Swapping side chains on a minibinder for a DUF1641 protein

The target is a DUF1641 domain-containing protein from Pseudomonadaceae, possibly a single domain of it. Its sequence is: MTHPENTPAPPETQELRTALEVTNDVLAILDSGQQEPQESRAALEIAQELLECMEAEITQIMELRAILVAVYRDPEATAHIKSITGAGINASHFVSKGLEVMALMFKEELVALEQPELAVGLVDGQGGAV

The site is a largely hydrophobic surface built from helices, rich in leucine, methionine and alanine, with some polar and charged side chains among them.

Our starting binder has 90 residues and meets the site with two helices: MDENKRLKVKLIVITLFEAFIEITSIAADFLLKLLKFAIELLSSDDDSDDEDDEKVDKEVKKMNEAFQKEFMEKFEEILKNYKKIKKELK

Every structure and outcome discussed here is predicted by computer rather than measured. Each round makes one or more swaps in the baseline, the best binder so far.

We begin in the binder's first helix, where F37 only grazes the target's I84. What does F37L do? The predicted effect is neutral, and the starting design remains the baseline. Leucine settles against I84, while binder F17 picks up target V22 and binder D53 rests on target H80. These added contacts apparently count for little.

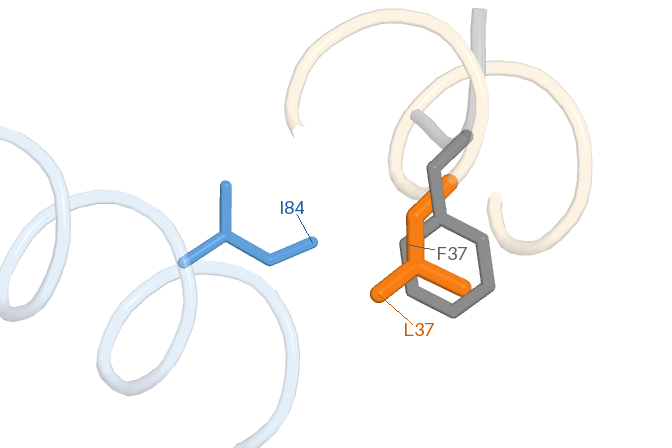
F37L beside target I84, with the old side chain in gray, the new one in orange and the target's residues in blue. Each close-up shows one of several predicted models, with close polar atoms joined by dashes; some don't hold up in repeat predictions, and the text doesn't count them.

Binder L31, also in the first helix, has no consistent partner on the target. Does L31F change anything? It does: the predicted effect is positive, and this becomes the baseline. Phenylalanine lies against the target's L64, G88, A91 and S92. Small residues such as glycine, alanine and serine leave room on a helix surface, and the ring probably fills a space that leucine could not. Elsewhere, binder I14, F17 and V60 gain contact with target L30, V26 and I84, respectively.

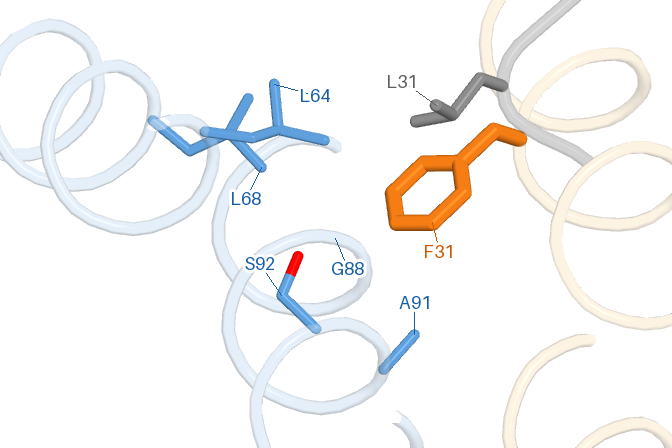
L31F with target L64, L68, G88, A91 and S92.

Near the binder's amino terminus, K5 touches target L113 and hydrogen bonds to its backbone, while binder L16 sits among target L50, L51, M54 and F106. What would you expect from K5P+L16W? The pair is neutral in the prediction and is set aside. Proline loses L113. Tryptophan keeps M54 and F106 but trades the leucines for target M102 and M105, and neighboring contacts rearrange. Gains and losses may cancel, though we cannot separate the swaps.

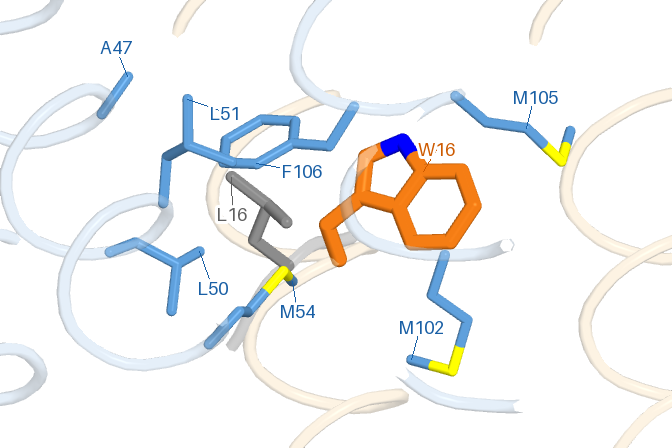
L16W with target L50, L51, M54, M102, M105 and F106.

In the first helix, binder K10 leans on target I29. How does K10Q, which removes its charge, fare? The predicted effect is negligible, so lysine stays. Glutamine finds no lasting partner, and binder A38 and V60 slip off target I84. The contact with I29 seems dispensable.

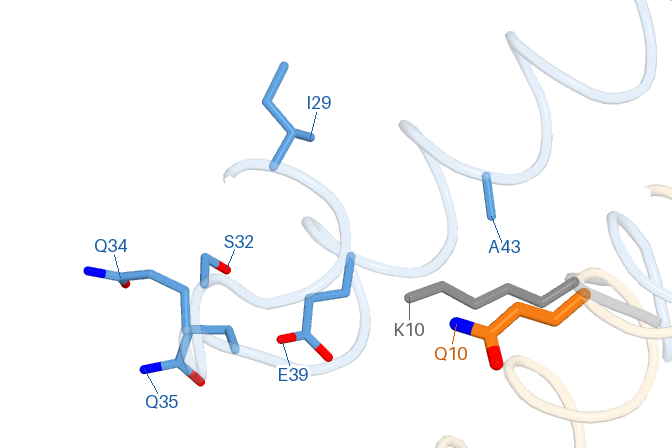
K10Q with target I29, S32, E39 and A43.

A turn earlier, binder R6 rests against target S40. What if R6E reverses the charge? The prediction hardly moves, and the baseline holds. Glutamate still touches S40, although binder K5 loses its hydrogen bond to target L113 and binder L79 leaves target M105. An uncharged serine can plausibly accept either neighbor.

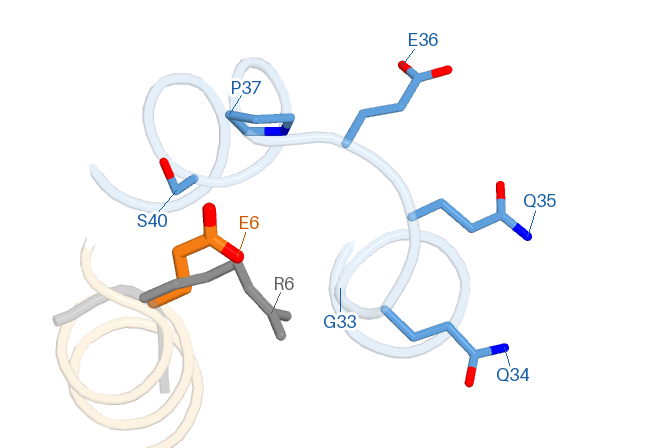
R6E with target Q35, E36, P37 and S40.

Late in the second helix, binder K86 forms a salt bridge with target E109. How much does K86Q matter? Very little: the predicted effect is neutral, and the swap is not kept. Glutamine only brushes E109, and binder A38 loses target I84. The bridge may be worth little because water competes well for charges at the edge of an interface.

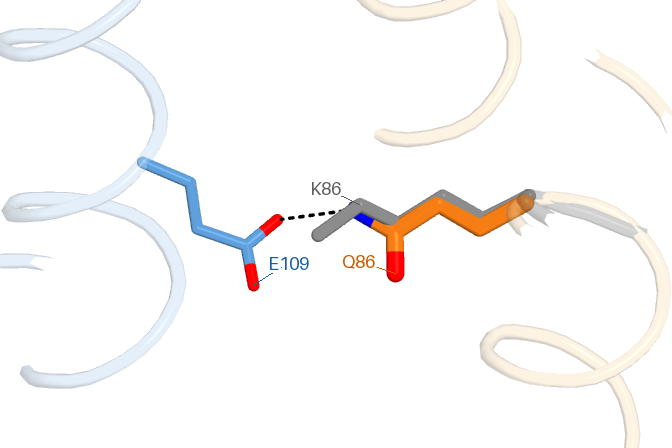
K86Q beside target E109, with the old binder laid onto the new pose.

In the same helix, binder D57 hydrogen bonds to target S83. What comes of lengthening it by one carbon with D57E? No real change is predicted, and aspartate stays. Glutamate scarcely meets S83, and binder A38 and V60 lose target I84. This hydrogen bond, too, appears to contribute little.

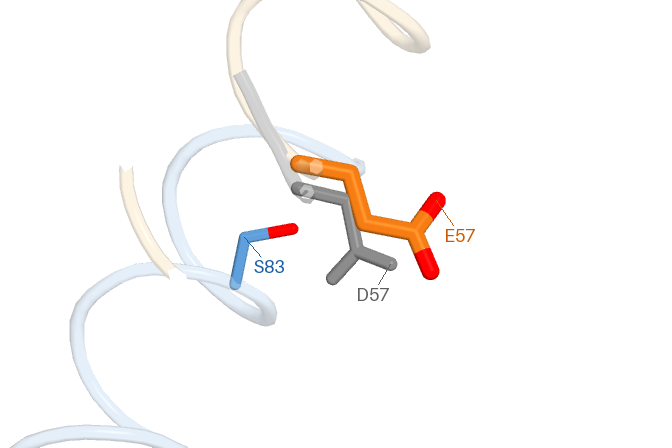
D57E beside target S83.

Now take opposite ends of the first helix, where binder R6 touches target S40 and binder L41 touches target H80. Where does R6E+L41V leave us? With a neutral predicted effect and the same baseline. Glutamate hydrogen bonds to S40 but also presses close to the like charge of target E39, so attraction may offset repulsion. The smaller valine still reaches H80, while binder I14 loses target L30.

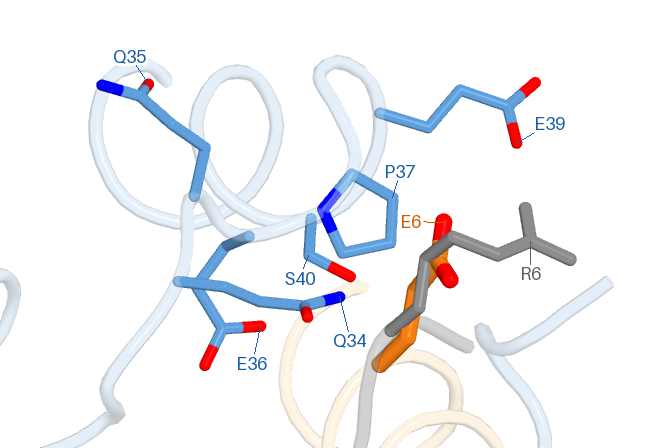
R6E with target E36, P37, E39 and S40.

Binder V9, in the first helix, lies against target A43 and L44. What happens when V9F puts a ring there? The design is predicted to do about as well as before, so valine remains. Phenylalanine keeps L44, gives up A43 and reaches target L110 and L113, while binder L16 adds target A47. The ring seems to trade one hydrophobic resting place for an equivalent one.

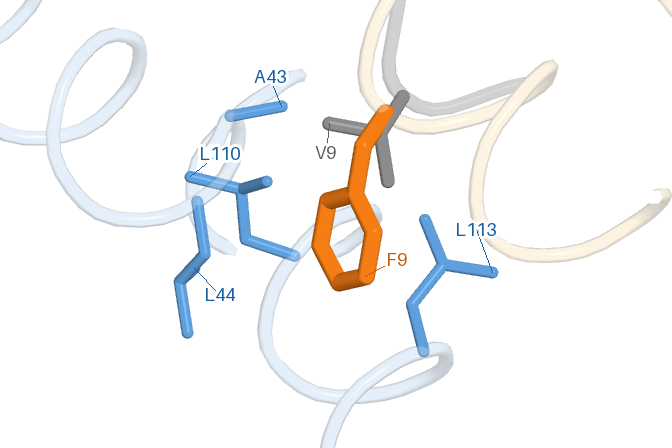
V9F with target A43, L44, L110 and L113.

From the second helix, binder F67 covers target A91 and V95. What does the added hydroxyl of F67Y do? Its predicted effect is negative, and we keep phenylalanine. Tyrosine hydrogen bonds to the backbone of A91 and touches target F94 in place of V95. Binder I23 also loses target L99, and binder V60 loses target I84. Accommodating the polar group probably shifts the ring, costing more in packing than the hydrogen bond returns.

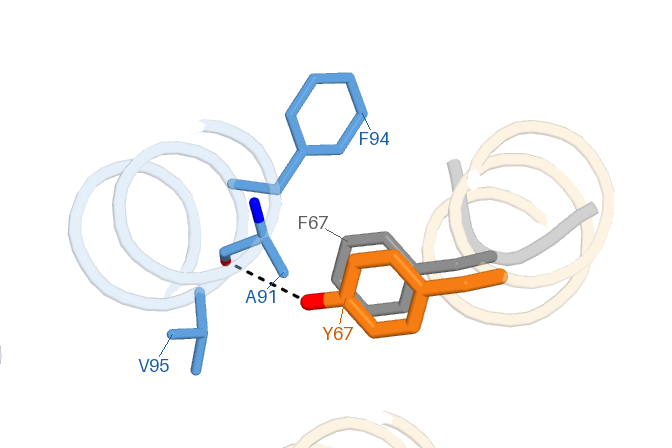
F67Y with target A91, F94 and V95.

Binder K10 touches target I29, and binder D53, early in the second helix, hydrogen bonds to target H80. Which way does K10E+D53I go? Neither way, by the prediction, and the baseline stands. Glutamate skims target A43, isoleucine exchanges the hydrogen bond for contact with target A79, and binder V60 leaves target I84. Neither original side chain looks essential.

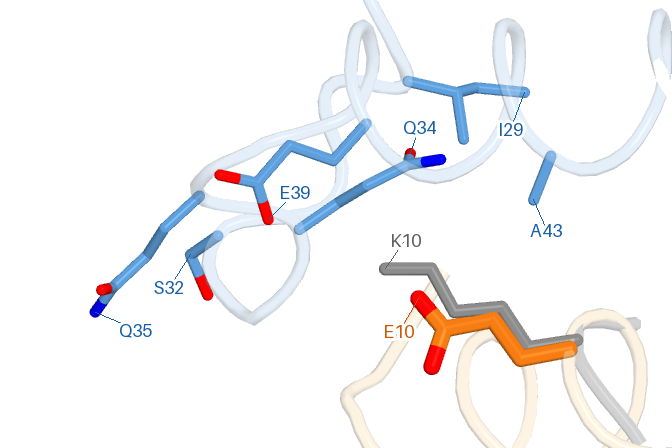
K10E with target I29, S32, E39 and A43.

Along the first helix, binder V13 meets target I46 and A47, and binder F20 meets target C53, M54 and E57. What follows when V13A+F20L shrinks both? The predicted effect is positive, and both swaps join L31F in the baseline. Alanine keeps only A47. Leucine keeps C53 and M54, leaves the charged E57 and gains target L50. Smaller side chains may let the helices fit together more comfortably, with leucine on a more purely hydrophobic patch, but neither swap can take the credit alone.

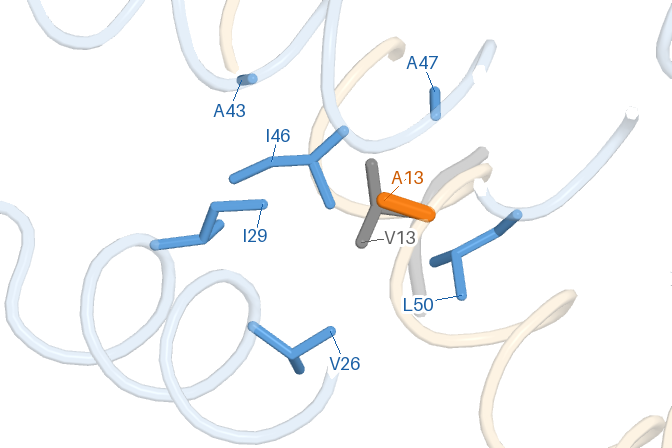
V13A with target A43, I46, A47 and L50.

In the second helix, binder L79 rests on target M102. Does the more flexible side chain of L79M make a difference? The predicted effect is neutral, and leucine stays. Methionine spans target M102 and M105, but this patch seems adequately served by either side chain.

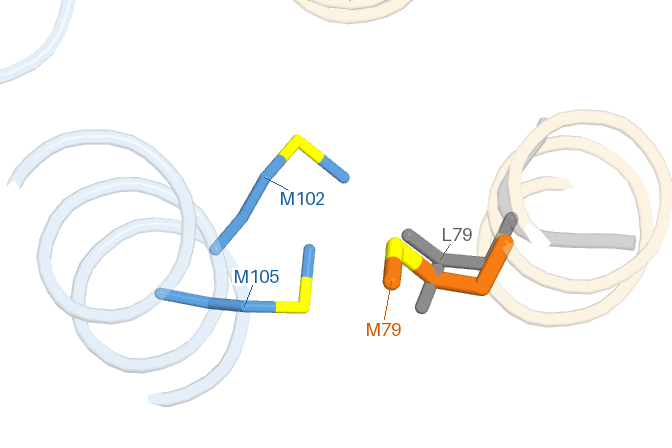
L79M with target M102 and M105.

Back in the first helix, binder F17 now touches target T23 and L50, and binder L34 touches target I84 and A87. What is your guess for F17R+L34Y? Here the predicted effect is negative, so both are discarded. Arginine retains only L50. Tyrosine stays on I84 and hydrogen bonds to its backbone but loses A87. Binder I14 and N64 gain target L27 and A87, respectively, while binder K5 loses target L113 and binder F31 loses target G88. The tyrosine may disturb nearby F31, or arginine may suit its hydrophobic surroundings poorly; this round cannot tell us which.

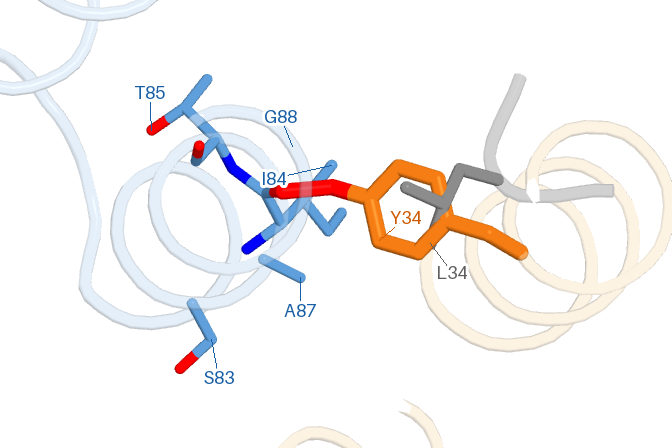
L34Y with target S83, I84, A87 and G88.

In this baseline, binder K10 makes only glancing contact with target E39 and A43, and binder S25, in the same helix, has no regular partner. What about K10V+S25N? The predicted effect is negligible, and neither is carried forward. Valine finds target L30, while asparagine remains unengaged. Position 10 again appears tolerant of very different chemistry.

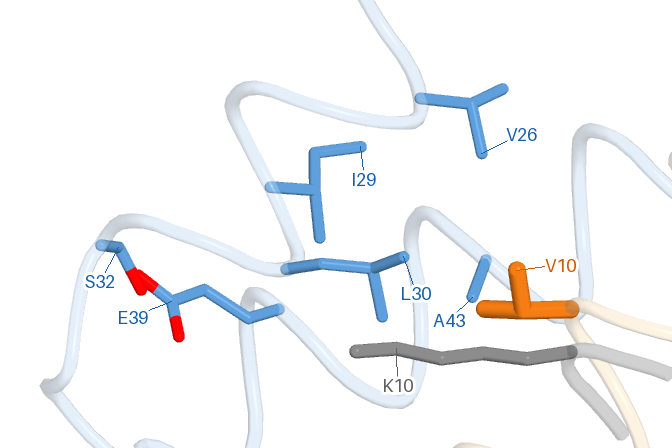
K10V with target I29, L30, E39 and A43.

Binder F17 still lies on target T23 and L50, and binder A38, farther along the helix, lies on target I84. How does F17K+A38V turn out? It is predicted to be neutral, leaving the baseline unchanged. Lysine moves to target L27, valine keeps I84, and binder D53 settles against target H80. Position 17 can evidently carry a positive charge in this setting, which casts some suspicion on the earlier L34Y without isolating it.

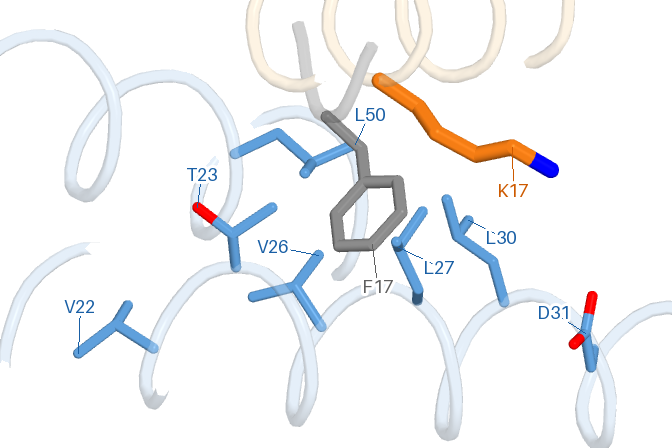
F17K with target T23, V26, L27 and L50.

In the second helix, binder V60 just skirts target S83, I84 and A87, while binder L79 sits on target M102. What if V60L+L79V enlarges one and shortens the other? The net predicted effect is neutral, and the pair is not adopted. Leucine makes fuller contact with S83, I84 and A87, valine hardly reaches target M102 or M105, and binder F37 loses I84. A gain in one place may balance losses in the others.

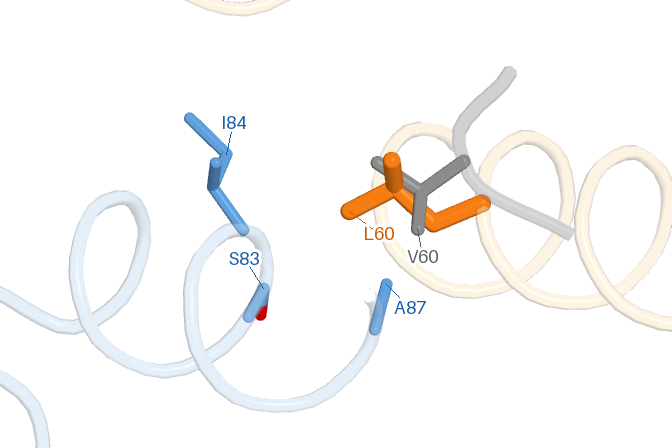
V60L with target S83, I84 and A87.

The best design overall carries V13A+F20L+L31F. It is predicted to be far better than the start, and its interface is modelled with confidence. Its sequence is: MDENKRLKVKLIAITLFEALIEITSIAADFFLKLLKFAIELLSSDDDSDDEDDEKVDKEVKKMNEAFQKEFMEKFEEILKNYKKIKKELK

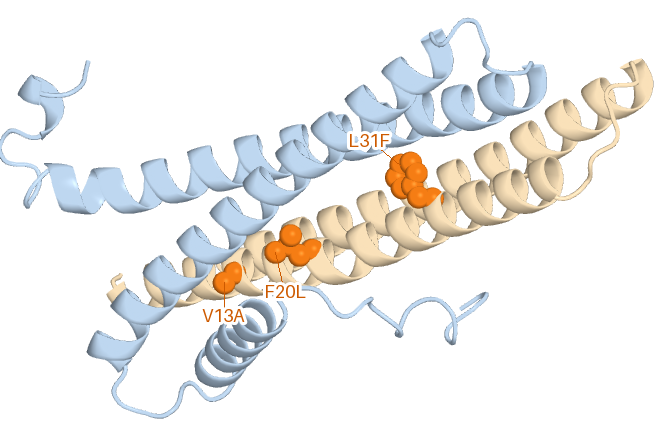
The whole final complex, with the target in pale blue, the binder in pale orange and the side chains that differ from the start as orange spheres.

So what does this target want? The predictions favor a long hydrophobic face with side chains sized to their places. On the binder's first helix, that means phenylalanine at 31, against target L64, G88, A91 and S92, and the combination of alanine at 13 and leucine at 20, against target A47, L50, C53 and M54. Binder V9, I12, L16 and L34 extend this face with aliphatic side chains. On the second helix, binder F67, F71 and F75 lay aromatic rings along the target from A91 to M102, though of these only F67 is tested.

The predictions are largely indifferent to the charge changes tried at binder positions 6 and 10, and to losing the polar links at 53, 57 and 86. Extra bulk is not rewarded everywhere, as V9F shows. They disfavor tyrosine at 67 and the pair F17R+L34Y, both of which gain a hydrogen bond to the target's backbone while giving up existing packing. Above all, they favor keeping a close, nonpolar fit along the target's I84 to L99 stretch and around its L50 and M54.